# Editing a minibinder against the ATP synthase epsilon chain

The target is the ATP synthase epsilon chain.

Target sequence: MATMQCDVVSVKESIYSGQVTMLIAKGAGGELGILPGHAPLVTLLQPGPIRVQLENGTEEIVYVSGGVLEVQPHVVTVLADTAIRADNLDEAAILEARKNAEQLLANQKSDLDSAAALASLSEISGQLETIRKIKNRAL

Starting minibinder sequence: DEFEELLRELFKSLGGDPDERDDFEDFADRYKNARRRVRKALKSGDVDGDDFKEAFEAFVELRREVKRAYQ

Here is the predicted structure of the unmutated complex.
């Protein structure tokens, strides 16, 4: 089974490093699946899950707030703005943050406040999507 | 060069105009320099040090600068 080196890093730490059989991420144009041998690619990441599949059939899931995906044939690197393993996301805190952002949008009076609230909701949507991915894994 | 074409697409995705040759060349040079430093740290496993953090922050700052300049 072919593998590639995968590094998921943020400014604070390396979140994941290892050999993987596939990486799935939300790129600027939609969801991407990267296999070993993939042509070179550089793209922006949307807020959401990074899923890496290992040789043993298990899957690691990391939330990223955004960043850059760099692809070479046998190396893939996620340069995340912020990143956290999906298991460490706090769903209750995320749902409260969504409520607060929705209230801000309902009450805001400026384009700047609207842009900040929409950016927060984009991140929150990506975090909730990441939580759904880990909850929907069979066992 | 193939990597430079990828950087044109990245610059464009950030809202930059790759036909602004001086702007793109500055972006590309700074991106390549920061990338080299980050990859060197990844290869050596030295990702807890200040050098790694500074190089990575240069990536983040560069992307933010382009977004601000071109909105």

All structures and binding effects described here were predicted by computation, and none was measured in an experiment.

Trial 1. V47T, in a loop of the binder, left computed binding about the same. Threonine keeps the branched shape of valine but replaces a methyl group with a hydroxyl. Neither version could be placed on the target with confidence, so there were no reliable contacts to compare. The starting design remained the baseline.

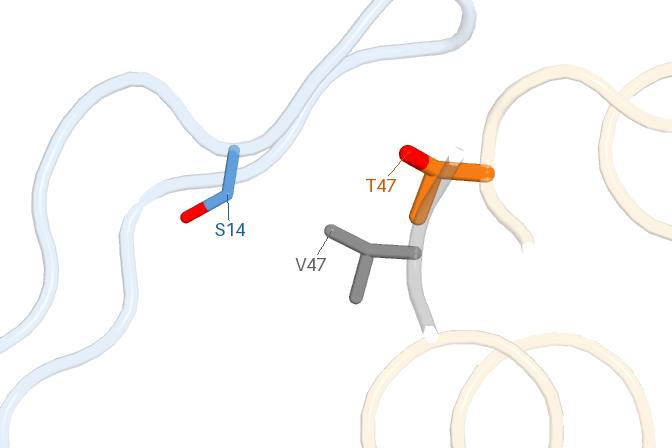
Close-up of binder edit V47T with target S14, showing the old side chain in gray, the new one in orange and the target in blue. The close-ups each come from a single predicted structure, whose polar contacts are dashed; a bond that most other predictions lack is treated as absent in the text.

Trial 2. L6M/R63K was expected neither to help nor to hurt, and was not kept. Both edits were conservative: methionine put a more flexible hydrophobic chain in the binder's first helix, and lysine preserved a positive charge in its third. How the binder sat on the target was still uncertain.

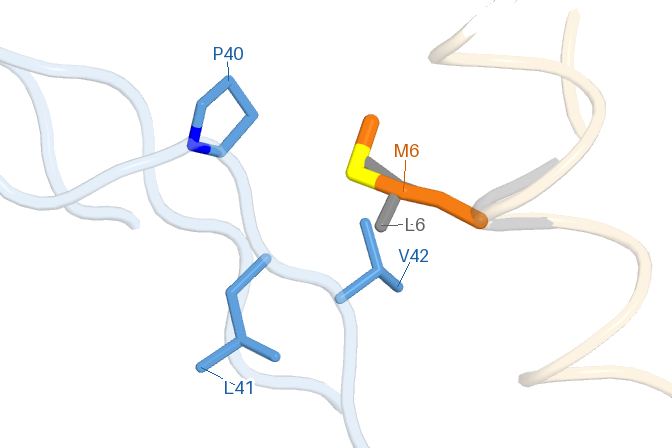
Binder edit L6M, shown with target P40, L41 and V42.

Trial 3. With L6A, computed binding again held roughly steady, and the baseline stood. Alanine removed most of this first-helix side chain while remaining well suited to a helix. With neither design convincingly docked, the result said little about what the position might contribute to a formed interface.

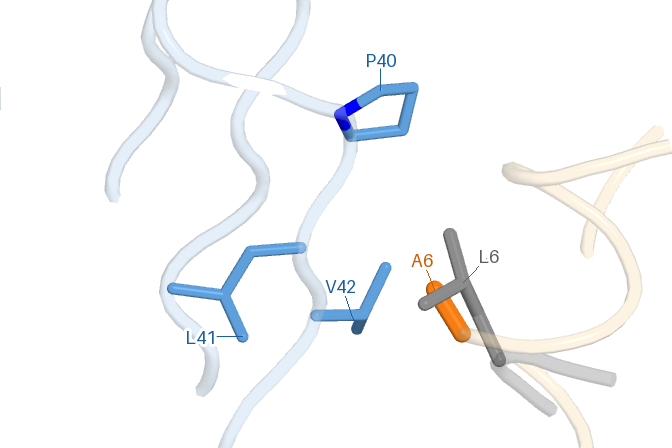
Binder edit L6A, shown with target P40, L41 and V42.

Trial 4. L10W/F52M lowered computed binding and was discarded. It added a bulky ring system to the binder's first helix and removed an aromatic ring from the third. No dependable model of the complex emerged before or after, and this trial could not divide the loss between the two edits.

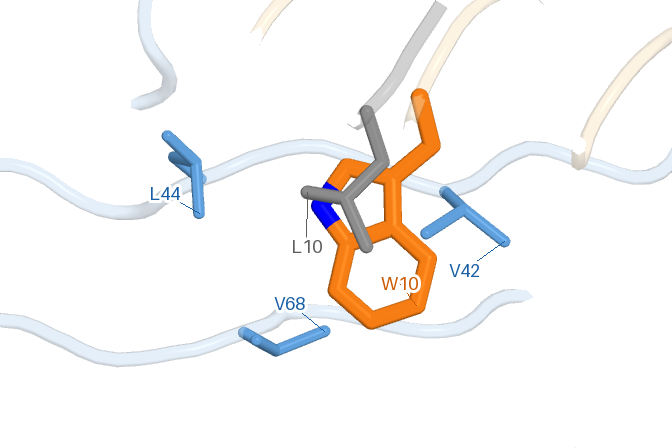
Binder edit L10W, shown with target V42, L44 and V68.

Trial 5. V38L made no appreciable difference to computed binding and was set aside. The side chain, in the binder's second helix, became a little longer but stayed hydrophobic. Leucine generally favors a helix more than valine does, yet the binder still lacked a well-defined position on the target.

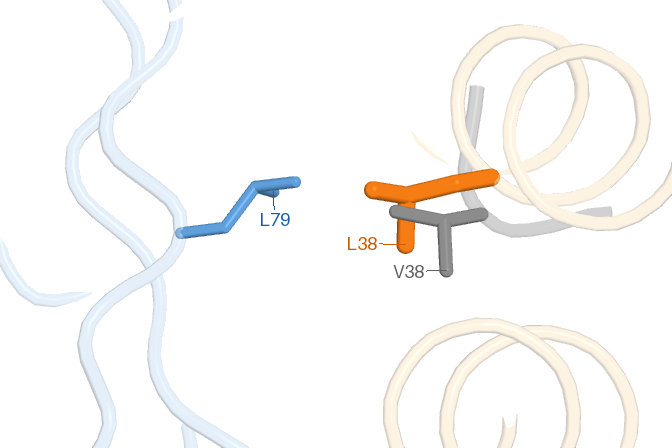
Binder edit V38L, shown with target L79.

Trial 6. After F56V, computed binding stayed near the baseline, and the edit was not adopted. A large aromatic group in the binder's third helix gave way to a small branched one. Both complexes were uncertain, so there may simply have been little interface to lose.

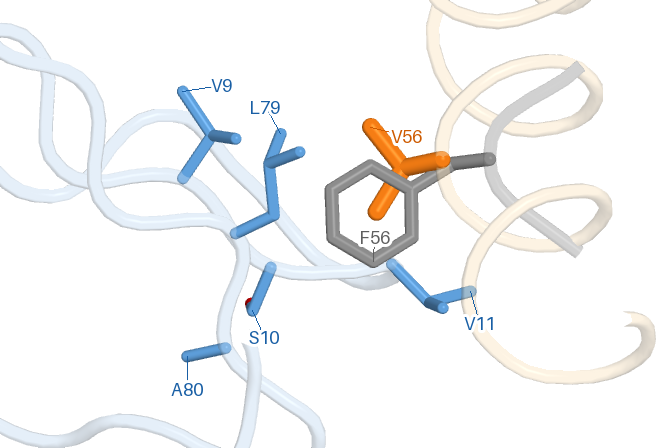
Binder edit F56V, shown with target V9, S10, V11, L79 and A80.

Trial 7. K53E had essentially no effect on computed binding, and lysine was retained. The edit reversed a charge on the binder's third helix, but the models gave no trustworthy target partner for either side chain.

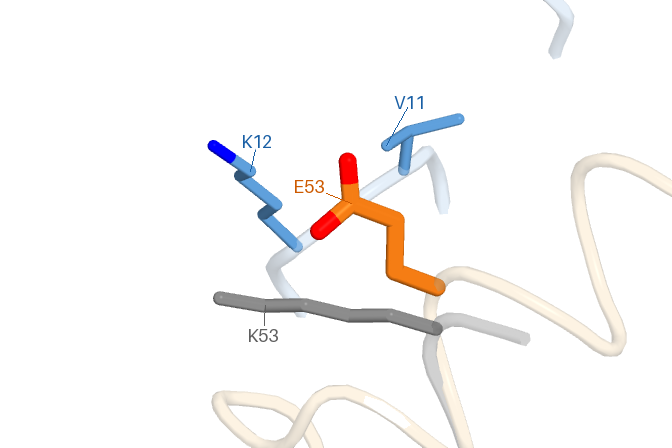
Binder edit K53E, shown with target V11 and K12.

Trial 8. L14G was expected to hurt binding and was dropped. Glycine removed a hydrophobic side chain from the binder's first helix and made the backbone more flexible. Either change could have been costly, but without a reliable complex no particular contact could be blamed.

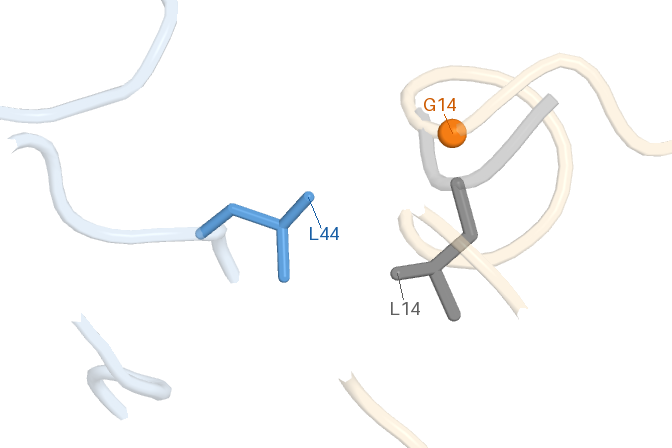
Binder edit L14G, shown with target L44.

Trial 9. Computed binding went down with Y31L, so tyrosine stayed. Leucine kept some hydrophobic bulk in the binder's second helix but gave up both an aromatic ring and a hydroxyl capable of hydrogen bonding. The placement of both designs was too uncertain to show which mattered.

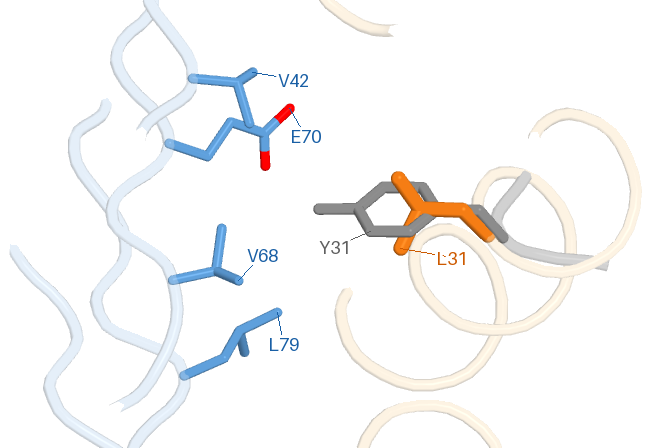
Binder edit Y31L, shown with target V42, V68, E70 and L79.

Trial 10. L42H left computed binding more or less unchanged. It exchanged an aliphatic side chain in the binder's second helix for a polar ring, and no convincing binding arrangement appeared. The baseline was still the starting design.

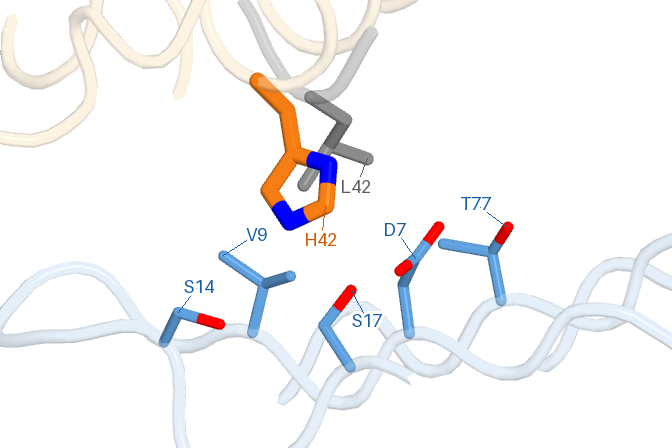
Binder edit L42H, shown with target D7, V9, S14, S17 and T77.

Trial 11. E57T raised computed binding sharply and became the new baseline. The binder now took up a credible position on the target, with T57, in its third helix, just grazing target V11. So light a contact could hardly explain so large a gain. The benefit may instead have come from removing glutamate, whose negative charge could have been unfavorable beside this hydrophobic loop residue.

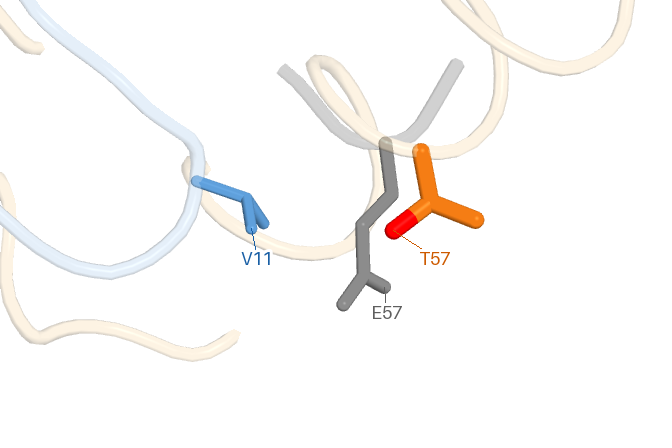
Binder edit E57T, shown with target V11.

Trial 12. With V38H, computed binding fell steeply, and the edit was rejected. Binder V38 had only brushed target L79, but with histidine there the complex was no longer well defined. A polar ring may have fitted poorly beside that leucine or disturbed the binder's own packing. Leucine at position 38 had been neutral in trial 5, which was consistent with a preference for a nonpolar residue, although that test preceded any settled interface.

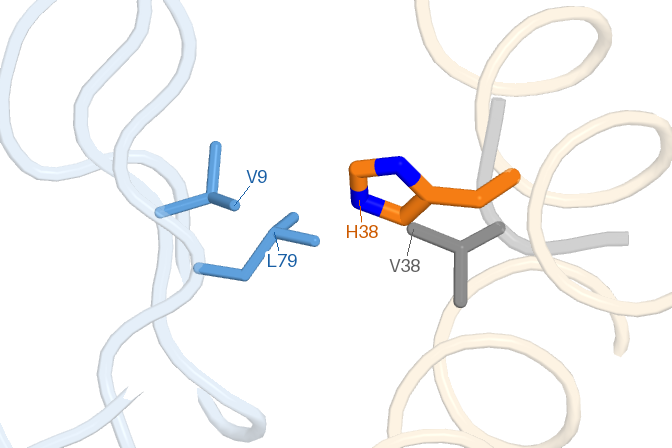
Binder edit V38H, shown with target V9 and L79.

Trial 13. K53R was expected to hurt binding, and the baseline kept its lysine. Binder K53 had rested against target V11, whereas arginine made only glancing contact. Since the charge was unchanged, the loss probably reflected shape: the hydrocarbon stem of lysine can lie along a valine, and arginine with its broad tip may have settled there less easily. The neutral K53E result had come before this contact was established.

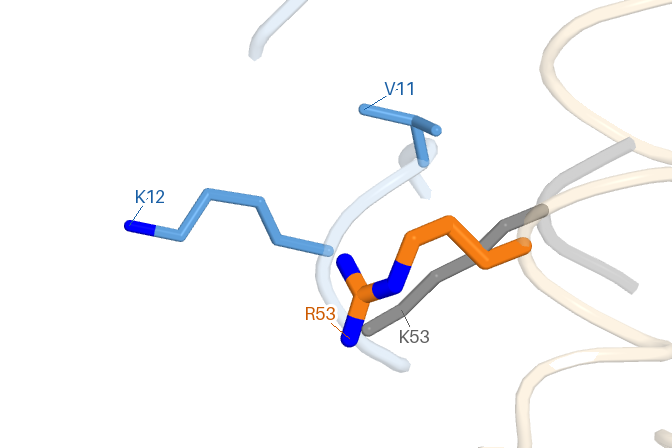
Binder edit K53R, shown with target V11 and K12.

Trial 14. F52M, this time alone, caused a large drop in computed binding and was not carried forward. Binder F52 had packed against target S10 and V11, and with methionine the binder could no longer be docked reliably. Both side chains are hydrophobic, which suggested that the site needed the broad, rigid face of the ring. The same edit may have contributed to the loss in trial 4.

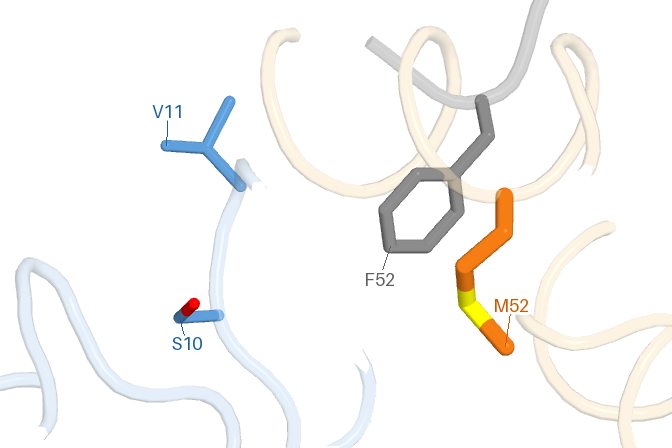
Binder edit F52M, shown with target S10 and V11.

Trial 15. F3T/L6W was expected to hurt binding severely and was discarded. In the baseline's first helix, F3 had lightly touched target V42, and L6 had nestled against target P40, L41 and V42. After the edits, no credible complex remained. Tryptophan may have been too large for this patch, or threonine may have removed useful hydrophobic surface; the pair did not distinguish these possibilities.

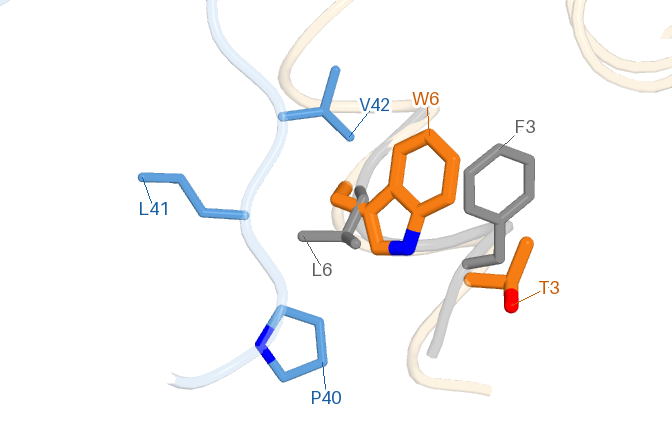
Binder edits F3T/L6W, shown with target P40, L41 and V42.

Trial 16. Computed binding went up greatly with S13Q, which joined E57T in the baseline. Binder S13, in the first helix, had packed against target L44. Glutamine kept that contact, reached target A28 and T43, and formed hydrogen bonds to T43 and the backbone of L44. Binder L10 also came to lie against target T43. The longer side chain probably brought its amide, which can both donate and accept hydrogen bonds, to polar groups on the target strand that serine could not reach.

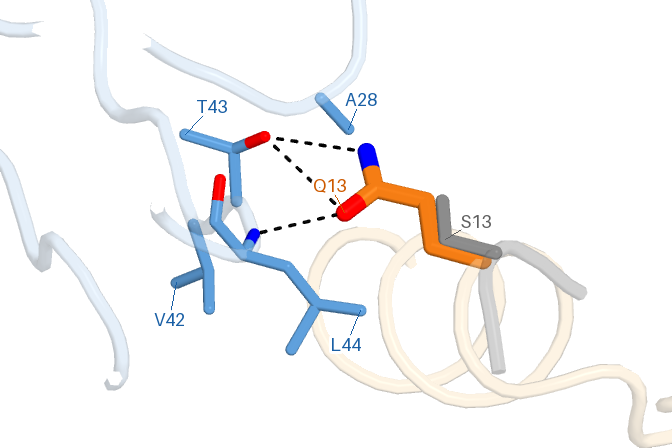
Binder edit S13Q, shown with target A28, V42, T43 and L44.

Trial 17. V47T/F59I increased computed binding, and both edits entered the baseline. In the binder's loop, V47 had made no consistent target contact, while T47 skimmed target S14. In the third helix, the packing of F59 against target L79 dwindled to a light touch with isoleucine. Elsewhere, binder F3 settled against target V42, and binder L10 lost its contact with target T43. These mixed changes suggested a small repositioning but did not clearly explain the gain. V47T alone had been neutral only in the poorly docked starting design, so neither edit could be given the credit.

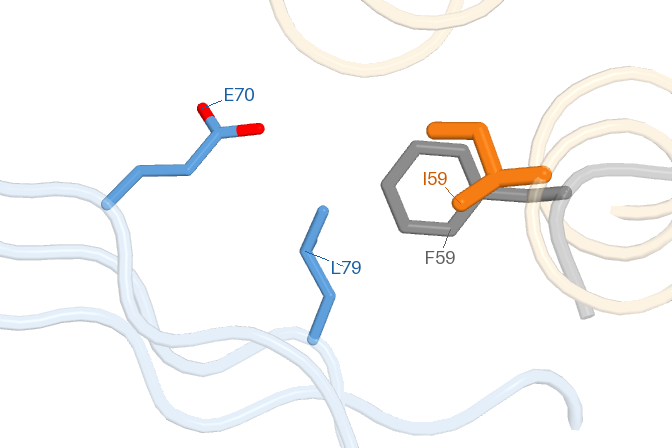
Binder edit F59I, shown with target E70 and L79.

Trial 18. T57R left computed binding about level, and threonine was kept. Arginine lay more fully against target V11 than threonine had, and binder L10 regained its contact with target T43, but the added packing brought no clear predicted benefit. That such different side chains performed alike supported the inference that losing glutamate was what mattered in trial 11.

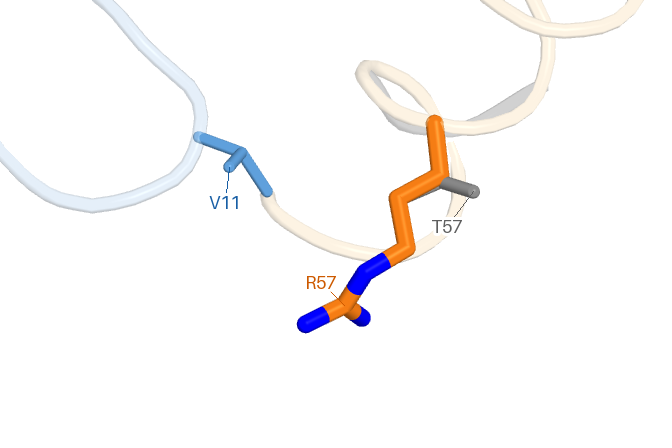
Binder edit T57R, shown with target V11.

Trial 19. F52S/R63F sent computed binding far down and was rejected. Binder F52 had covered target V9, S10 and V11, whereas serine made no lasting contact. Binder R63 had packed against target G67 and V68 and formed a salt bridge with target D81; phenylalanine lay against target L44 and V68 but could not pair with the charge. Binder L42 also lost contact with target V9, as did binder K53 with target V11. Trial 14 made the missing ring at position 52 a likely cause, while the cost of the lost salt bridge was not isolated.

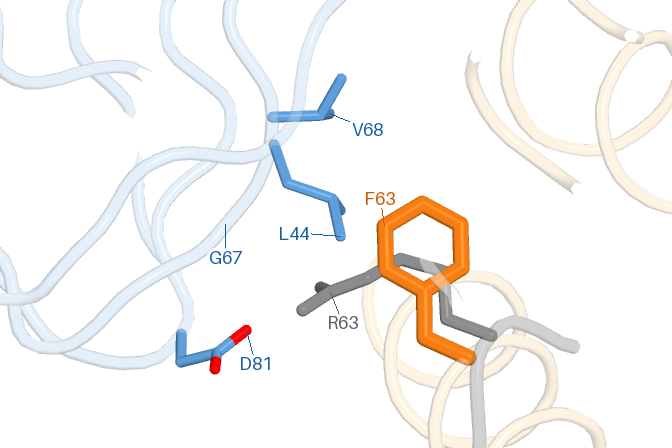
Binder edit R63F, shown with target L44, G67, V68 and D81.

The best design overall was the baseline from trial 17, carrying S13Q/V47T/E57T/F59I. Its computed binding was far above that of the start, and its interface was predicted with confidence.

Final sequence: DEFEELLRELFKQLGGDPDERDDFEDFADRYKNARRRVRKALKSGDTDGDDFKEAFTAIVELRREVKRAYQ

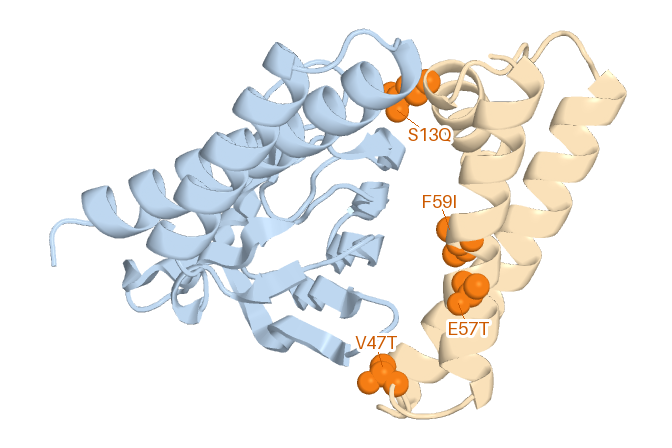
The whole final complex, with the target in pale blue, the binder in pale orange and side chains that differ from the start as orange spheres.

The predictions favor a binder that covers two largely hydrophobic patches on this target. Around target V9, S10 and V11, they favor an aromatic ring at binder position 52, with the slender K53 alongside and L42 against target V9. Binder F56 spans the same patch and extends to target L79 and A80, although its importance was never tested in a well-defined complex. Along target P40 to L44, the final model places the hydrophobic binder residues F3, L6, L10 and L14, together with a glutamine at position 13 that is long enough to hydrogen bond to target T43 and the L44 backbone.

The target's acidic residues are met by complementary groups: binder Y31 hydrogen bonds to target E70, binder R35 forms a salt bridge with it, and binder R63 pairs with target D81. These look worth preserving, though R35 was never edited and R63 was changed only alongside other edits.

The predictions favor avoiding glutamate at binder position 57, where threonine and arginine served about equally, as well as histidine at 38, arginine at 53 and methionine at 52. They also disfavor the pairs F3T/L6W and F52S/R63F and, on evidence from uncertain complexes, L14G, Y31L and L10W/F52M.